Reading the interface of a minibinder against YtzH-like protein

The surface in question belongs to a YtzH-like protein from Bacillaceae. It is mostly helical, takes in the N-terminal tail and a short loop, and mixes leucines with charged and polar side chains. Our binder is a helical miniprotein of 86 residues.

Target sequence: MPLSTNDKLSLIKDLLRSHQSEHFLTRNEREQLTQLLSNLADETTLDSRISDTISQISSANYTDTLDAQAVNMWIEQL

Starting binder: EEEEEEEDEEEERERALRMLRRMIRAKRRLRRNGSPDVVASARTLATEAFELIRFLFPGDPELFRLITSNIIDILELLREIRRRRQ

Computed backbone of the complex, before any changes:
């Protein structure tokens, strides 16, 4: 059985909390985040607010531009 | 009988998912606090996860990759904590 949408969101929040604590993600953690975000991008059941947040996280993760204020905001929005 | 096999497979996948969530949280705890209790818990978790991955490939490559990646991260954190205690 594949991961549920809520499972993926919970894992993404956990990774963002790691960034909150350490102010960076390791290469493996960025790949984990990329995999989860890519899988969510194919979901058609996402609320538009959640979908927008996922898109913002994806862009920042791809460019390695995660910052503390954005991460805090995204955790609250998810 | 087929239904029982499907329920067992679904149960194993849920176990793997719970393991993955625990490992991600364990990494965060290790980074904040390398106390003996946190270290022991993370080591136990990595061992349990390693025993689980045999049942994920080739059937669940997504979970296999995620869990394996987290095992590596935890082991690297444990190695770093050991170095700092010396």
């Amino acid at each position: 059985m594949p991961l549920s949408t809520n499972d993926k969101l919970s894992l993404i929040k956990d990774l963002l909390r790691s960034h909150q604590s350490e102010h960076f993600l390791t290469r493996n953690e960025r790949e984990q985040l990329t995999q989860l975000l890519s899988n969510l991008a194919d979901e058609t059941t996402l609320d538009s607010r959640i979908s927008d947040t996922i898109s913002q996280i994806s862009s920042a993760n791809y460019t390695d531009t995660l910052d503390a204020q954005a991460v805090n905001m995204w955790i609250e929005q998810l | 009988e087929e239904e029982e096999e499907e329920e067992d497979e679904e149960e194993e996948r849920e176990r793997a998912l719970r393991m993955l969530r625990r490992m991600i949280r364990a990494k965060r705890r290790l980074r904040r606090n390398g106390s003996p209790d946190v270290v022991a818990s993370a080591r136990t978790l990595a061992t349990e996860a390693f025993e689980l991955i045999r049942f994920l490939f080739p059937g669940d490559p997504e979970l296999f990759r995620l869990i394996t990646s987290n095992i590596i991260d935890i082991l690297e954190l444990l190695r770093e904590i050991r170095r700092r205690r010396q």

Every structure and outcome here is computed, so we are discussing predictions of binding, with nothing measured. Each step mutates the template, meaning the best design so far, and is compared with it. At the outset, the model cannot place the binder on the target with any confidence.

1. Q: K27F/L63I puts an aromatic ring in place of Lys27 in the binder's first helix and swaps Leu63 for its isomer in the third. Neither original residue has a contact we can trust. Should we prioritize this variant? A: No, predicted binding falls. The placement stays uncertain, so we cannot say which mutation is responsible or why. We keep the starting design.

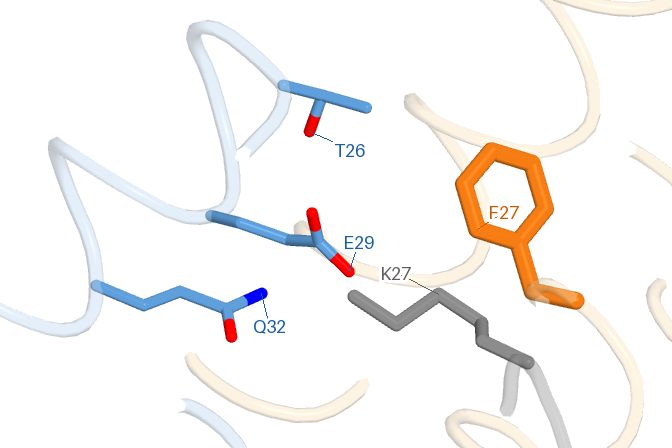
K27F near target Thr26, Glu29 and Gln32, with the old side chain gray, the new one orange and target residues blue, as in all the close-ups. Throughout, dashed lines are the polar contacts of just the one model drawn; the description keeps to bonds found in a majority of the models.

2. Q: I24V trims a carbon from Ile24, a first-helix residue with no known partner at this point. How should it rank against the template? A: Below it in predicted binding. Valine offers less nonpolar surface, which may matter, but there is no reliable complex in which to check that idea.

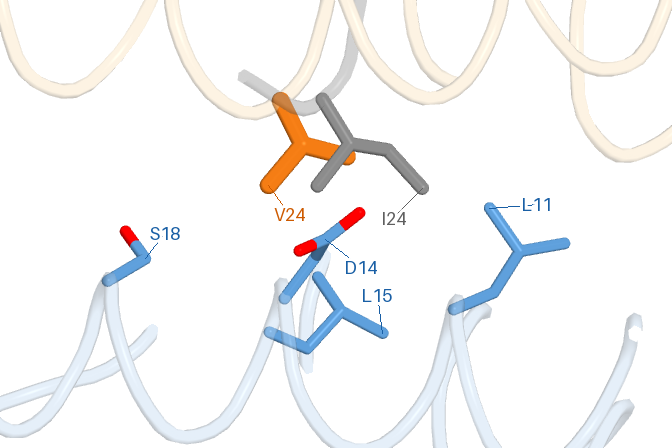
I24V with target Leu11, Asp14, Leu15 and Ser18.

3. Q: D60I replaces the binder's loop residue Asp60, whose contacts are also unknown, with a branched hydrocarbon. Is it predicted to strengthen or weaken binding? A: To weaken it. Aspartate often steadies loops through hydrogen bonds that isoleucine's side chain cannot make, although with the binder still unplaced this is only a guess.

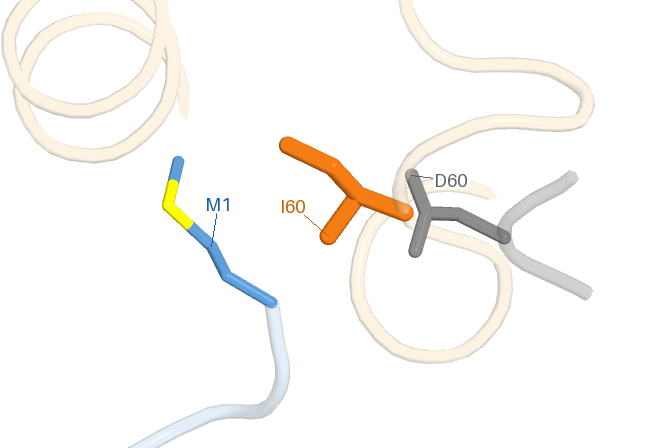
D60I beside target Met1.

4. Q: L66V shortens Leu66 in the third helix, again a residue without an established partner. Is this one to put forward? A: No, binding is expected to drop. Valine suits a helix less well than leucine does, but no dependable contacts emerge to explain the result.

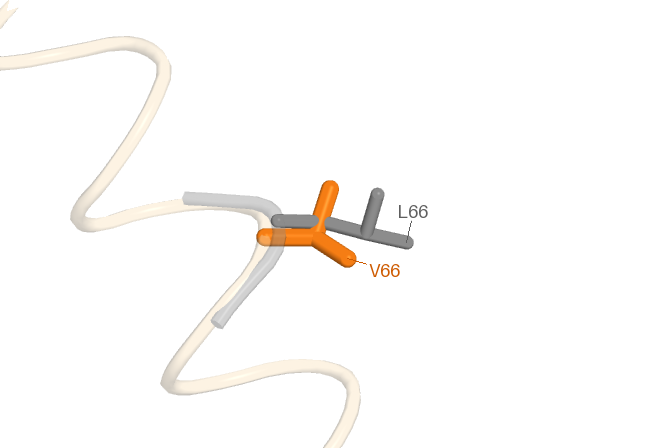
L66V, with the old binder laid onto the new pose and no target residue near enough to draw.

5. Q: R13I/I24H changes the first helix twice, making Arg13 nonpolar and Ile24 polar. We cannot yet assign contacts to either. Where does the pair rank? A: Below the template, by prediction. The binding arrangement remains unresolved, and the two effects cannot be separated.

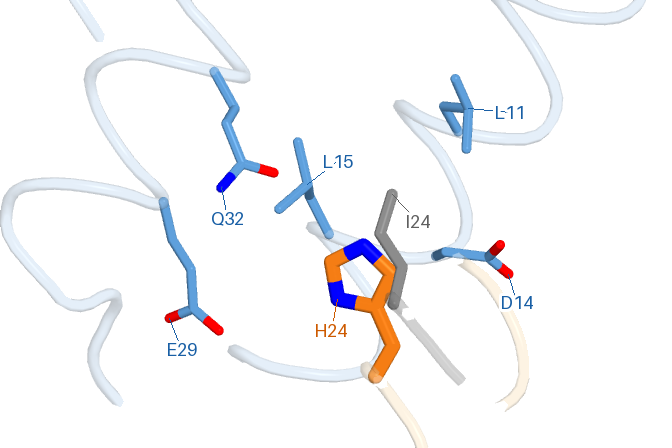
I24H among target Leu11, Asp14, Leu15, Glu29 and Gln32.

6. Q: D73E lengthens Asp73 in the third helix while keeping its charge, and its partners too are undetermined. Do we expect stronger or weaker binding? A: Weaker. The model still offers no credible complex to account for it, and the starting design remains the template.

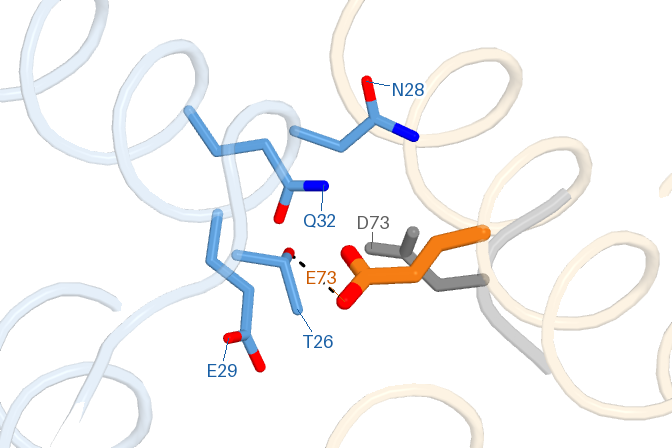
D73E near target Thr26, Asn28, Glu29 and Gln32.

7. Q: R28P puts proline into the first helix in place of Arg28, which has no contact we can rely on. Should it be high on the list to make? A: Yes, predicted binding rises greatly. The binder now takes a definite position, with Pro28 resting against target Glu22. This is surprising, because proline lacks the backbone NH that a helix normally uses. It may bend the helix into a better fit, or removing the long arginine may let the surfaces approach. R28P enters the template.

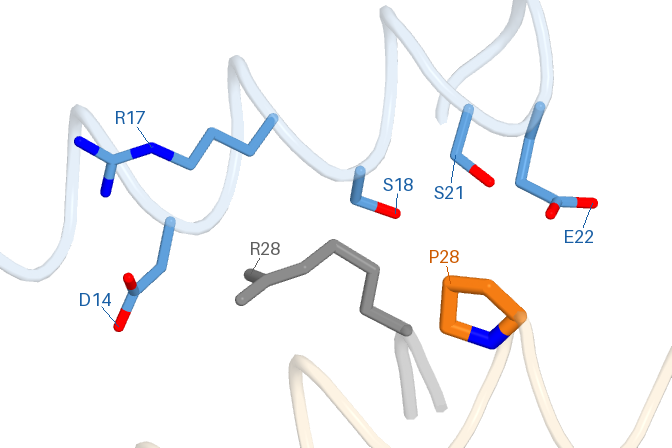
R28P with target Asp14, Arg17, Ser18, Ser21 and Glu22.

8. Q: In E9L/R65D, the binder's first-helix Glu9 has no lasting contact with the target, and its third-helix Arg65 only grazes target Gln35. How should the pair rank? A: Above the template in predicted binding. Leu9 also stays clear of the target, and Asp65 just brushes Gln35, so the contacts do not explain the gain. An effect on the binder's own helices or charge distribution is possible. We carry both forward without crediting either alone.

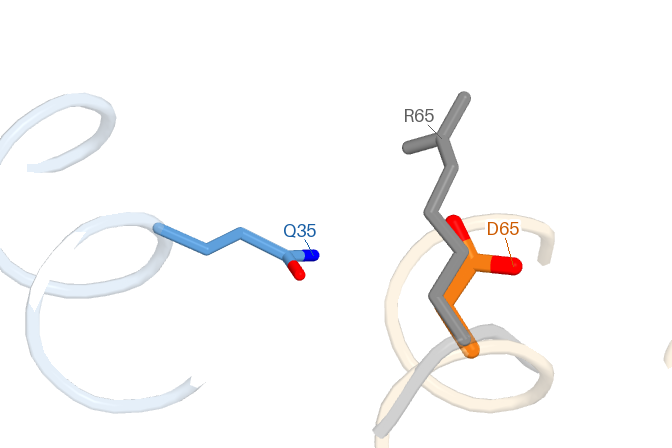
R65D beside target Gln35.

9. Q: K27N/D60Y alters binder Lys27, which lies against target Glu29 and forms a salt bridge with it, and binder Asp60, which touches target Met1. Is binding predicted to strengthen or weaken? A: To weaken greatly, and the model can no longer settle on a placement. Asparagine gives up the charge pair, while tyrosine brings a large ring into the loop. Since D60I also fared poorly, the loop may prefer aspartate, but this step cannot divide the blame.

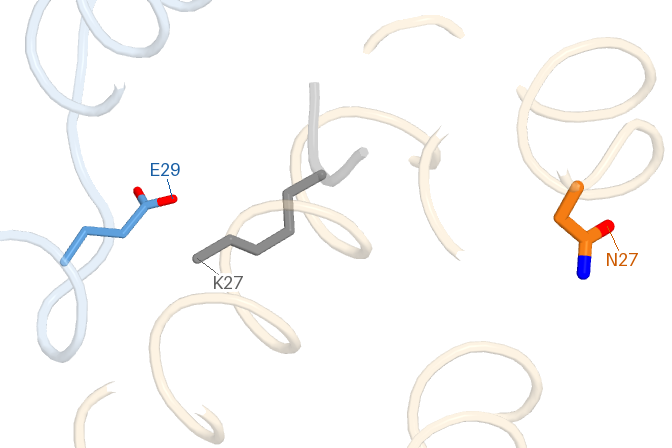
K27N near target Glu29, with the variant laid onto the earlier design's pose.

10. Q: R32A cuts back binder Arg32, which reaches from the first helix to hydrogen-bond with target Ser21 and form a salt bridge with Glu22. Does it deserve priority? A: No, predicted binding falls steeply, and the binder's position becomes uncertain again. A methyl group can supply neither interaction. Because this is a single mutation, we can reasonably infer that Arg32 helps anchor the complex.

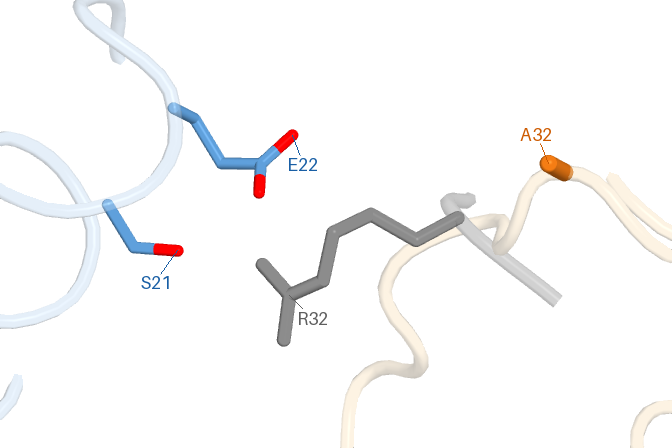
R32A near target Ser21 and Glu22, with the variant laid onto the earlier design's pose.

11. Q: S69L replaces the third-helix Ser69, which touches and hydrogen-bonds to target Gln32, with a larger, nonpolar residue. Where should it stand against the template? A: Above it, as modelled. Leu69 spreads across target Asn28, Glu31 and Gln32, and binder Asp73 comes to rest against Thr26. Meanwhile binder Arg13 loses its hydrogen bonds to the backbone of target Met1 and Pro2, and Pro28 leaves Ser18. The broader packing apparently outweighs those losses, since even polar side chains have carbon stems that leucine can cover. S69L joins the template.

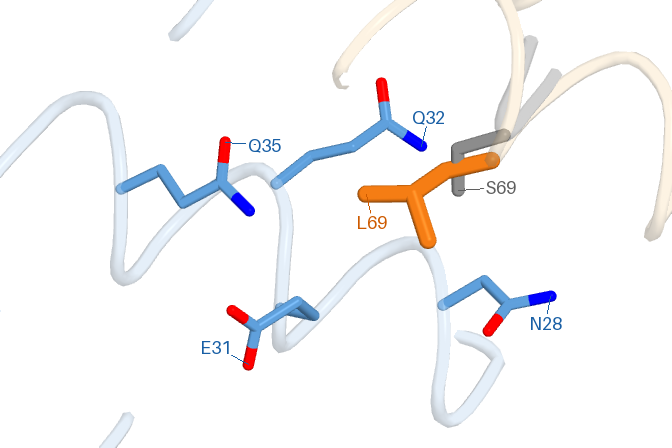
S69L with target Asn28, Glu31, Gln32 and Gln35.

12. Q: R32K keeps the positive charge where binder Arg32 engages target Ser21 and Glu22. Should we expect it to strengthen or weaken binding? A: To weaken it sharply. Lys32 holds no consistent contact with the target, and binder Asp60 loses its hydrogen bond to the backbone of Met1. With alanine and lysine both faring so badly, charge alone seems insufficient. The site probably needs arginine's reach and its flat guanidinium group, which can donate hydrogen bonds in several directions.

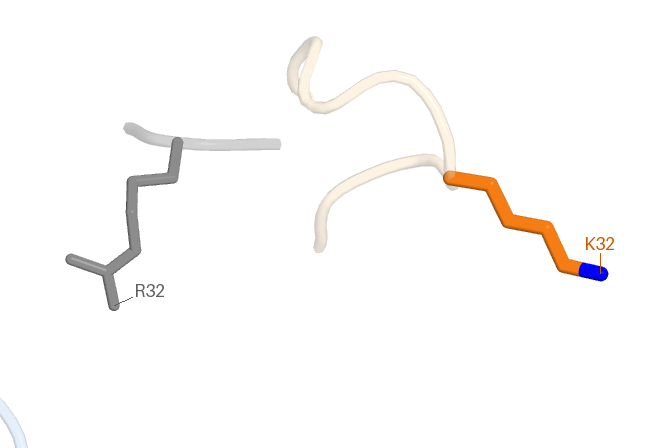
R32K, with the old binder laid onto the new pose and no target residue close enough to show.

13. Q: E10L makes the first-helix Glu10 nonpolar, at a spot where it only skims target Met1. Is there a reason to prioritize it? A: No particular reason, as predicted binding is about the same. Leu10 meets Met1 just as lightly, probably too lightly to bury useful surface. The template keeps Glu10.

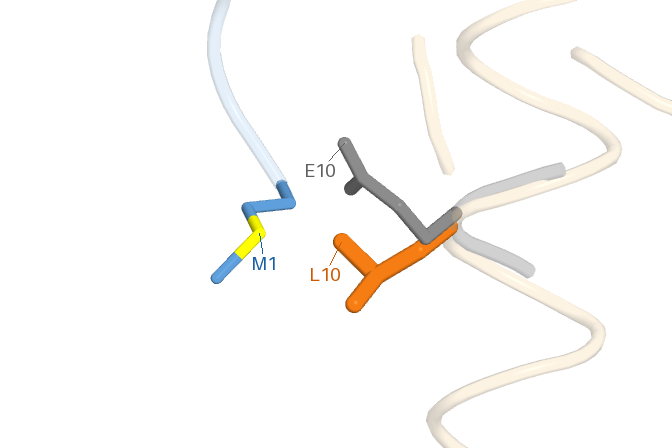
E10L beside target Met1.

14. Q: I24H now comes alone, on a template where binder Ile24 sits against target Asp14 and Leu15. How should it rank? A: Below the template in predicted binding. His24 keeps Leu15 but loses Asp14, and neighboring Arg25 loses its salt bridge to that same aspartate. Binder Arg21 moves away from the like charge of target Arg17, which evidently does not compensate. Taken with I24V, this suggests that the site favors both the size and the nonpolar character of isoleucine.

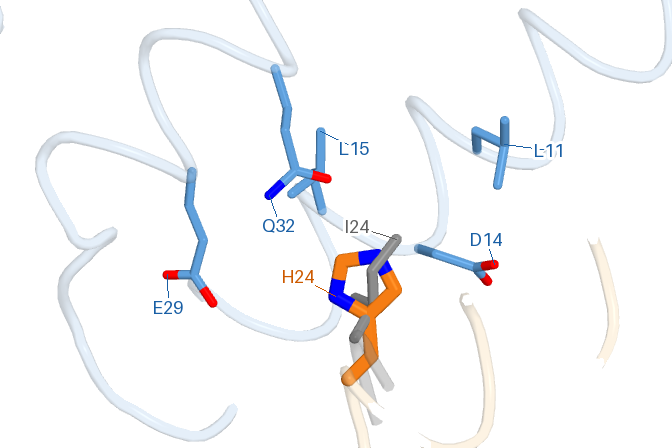
I24H with target Leu11, Asp14, Leu15, Glu29 and Gln32.

15. Q: L17D/D73E touches both contact helices. Binder Leu17 lies against target Asp7 and Leu11, while binder Asp73 touches and hydrogen-bonds to Thr26 and Asn28, close to the like charge of Glu29. Is binding predicted to grow stronger or weaker? A: Much weaker. Asp17 gives up the packing and sets a negative charge beside target Asp7. Glu73 keeps most of the old contacts but loses the hydrogen bond to Asn28. Binder Arg31 leaves Glu22 and Phe24 to pair with Glu29, and Arg21 draws away from target Arg17. Repulsion at position 17 is a plausible cause, but D73E was unfavorable alone in step 6, so both may contribute.

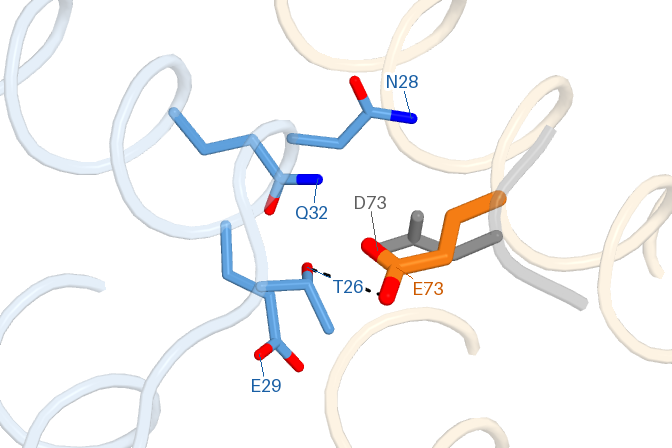
D73E with target Thr26, Asn28, Glu29 and Gln32.

16. Q: K27Y puts an aromatic ring where binder Lys27 leans on target Glu29 and pairs with its charge. Should it move up the queue? A: There is no particular reason, since expected binding hardly changes. Tyr27 settles against target Thr26 instead, and binder Asp60 loses its hydrogen bond to the Met1 backbone. The new packing may offset the losses. The salt bridge thus looks replaceable, which cautions us against blaming position 27 alone in steps 1 and 9. Lys27 stays.

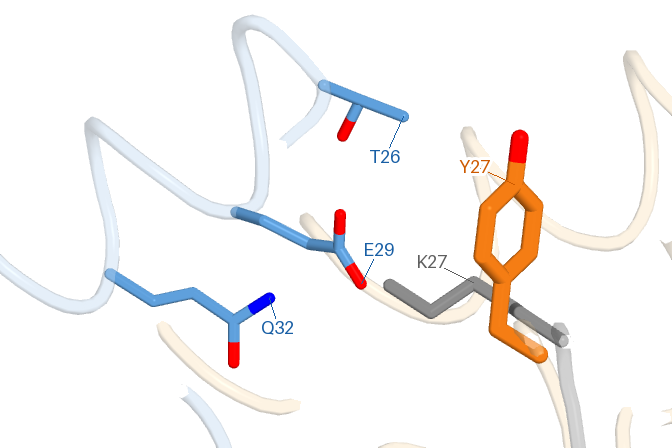
K27Y among target Thr26, Glu29 and Gln32.

17. Q: E10S puts a small polar residue in place of binder Glu10, with its faint contact to target Met1. Where does it rank? A: Level with the template, by prediction. Ser10 makes no persistent contact at all. Glutamate, leucine and serine perform alike, so this position probably contributes little, and we leave it unchanged.

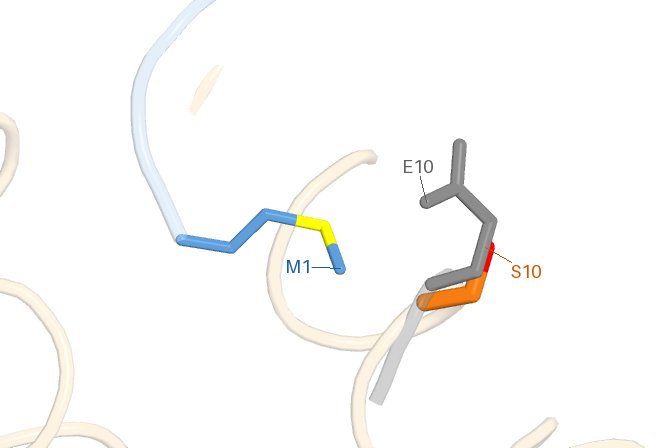
E10S near target Met1.

18. Q: N70H replaces the third-helix Asn70, which hydrogen-bonds to target Gln32, with a ring that can also form hydrogen bonds. Is it predicted to strengthen or weaken binding? A: To weaken it. His70 keeps the bond and adds packing against Gln32, the backbone of binder Leu69 gains a hydrogen bond to Asn28, and binder Arg21 parts from target Arg17. However, binder Glu62 loses its hydrogen bond to the backbone of target Leu3. The bulkier ring may shift the helix, making local gains at a cost farther along. We keep Asn70.

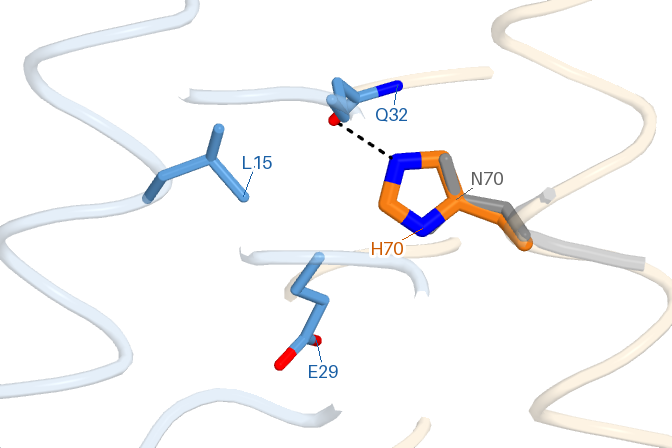
N70H with target Leu15, Glu29 and Gln32.

The best design overall is the template from step 11, which carries E9L/R28P/R65D/S69L. It ranks far above the start in predicted binding, and its interface is modelled with confidence.

Final binder: EEEEEEEDLEEERERALRMLRRMIRAKPRLRRNGSPDVVASARTLATEAFELIRFLFPGDPELFDLITLNIIDILELLREIRRRRQ

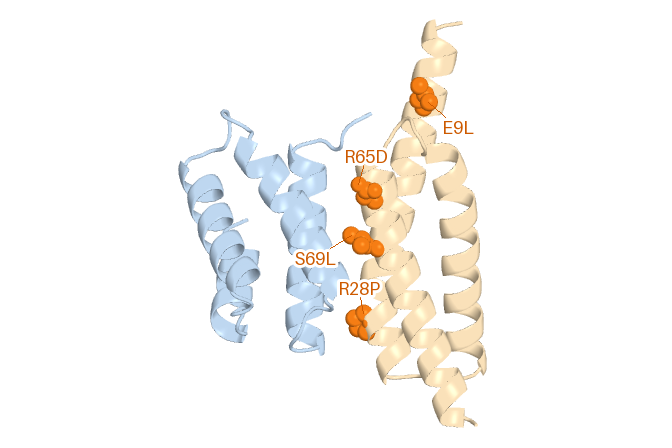
The whole final complex, with the target pale blue, the binder pale orange and the side chains that differ from the start as orange spheres.

So what does this target want from a binder? Along the first helix, the predictions favor nonpolar side chains over the target's leucines: Leu17 and Leu20 against target Leu11, and Ile24 against Leu15. Positive charges flank them, with binder Arg13 pairing with target Asp7, Arg21 and Arg25 with Asp14, and Arg31 and Arg32 with Glu22. Of these arginines, only Arg32 is tested alone, and neither alanine nor lysine can stand in for it. Proline at position 28, also against Glu22, brings the largest predicted gain.

Along the third helix, the predictions favor leucine at 69 to cover target Asn28, Glu31 and Gln32, with Leu66 also against Gln32. Compact polar residues are preferred at 70 and 73, where asparagine bonds to Gln32 and aspartate to Thr26 and Asn28. Binder Asp60, Glu62 and Leu63 hold the target's N-terminal tail in the model. Position 10 looks permissive, and position 27 accepts tyrosine as well as lysine.

The predictions argue against replacing Arg32, shrinking Ile24 or Leu66, making position 24 polar, enlarging 70 or 73, or putting a bulky hydrophobic residue at 60. Less certainly, because that mutation never appears alone, they also disfavor a negative charge at 17, next to the target's Asp7.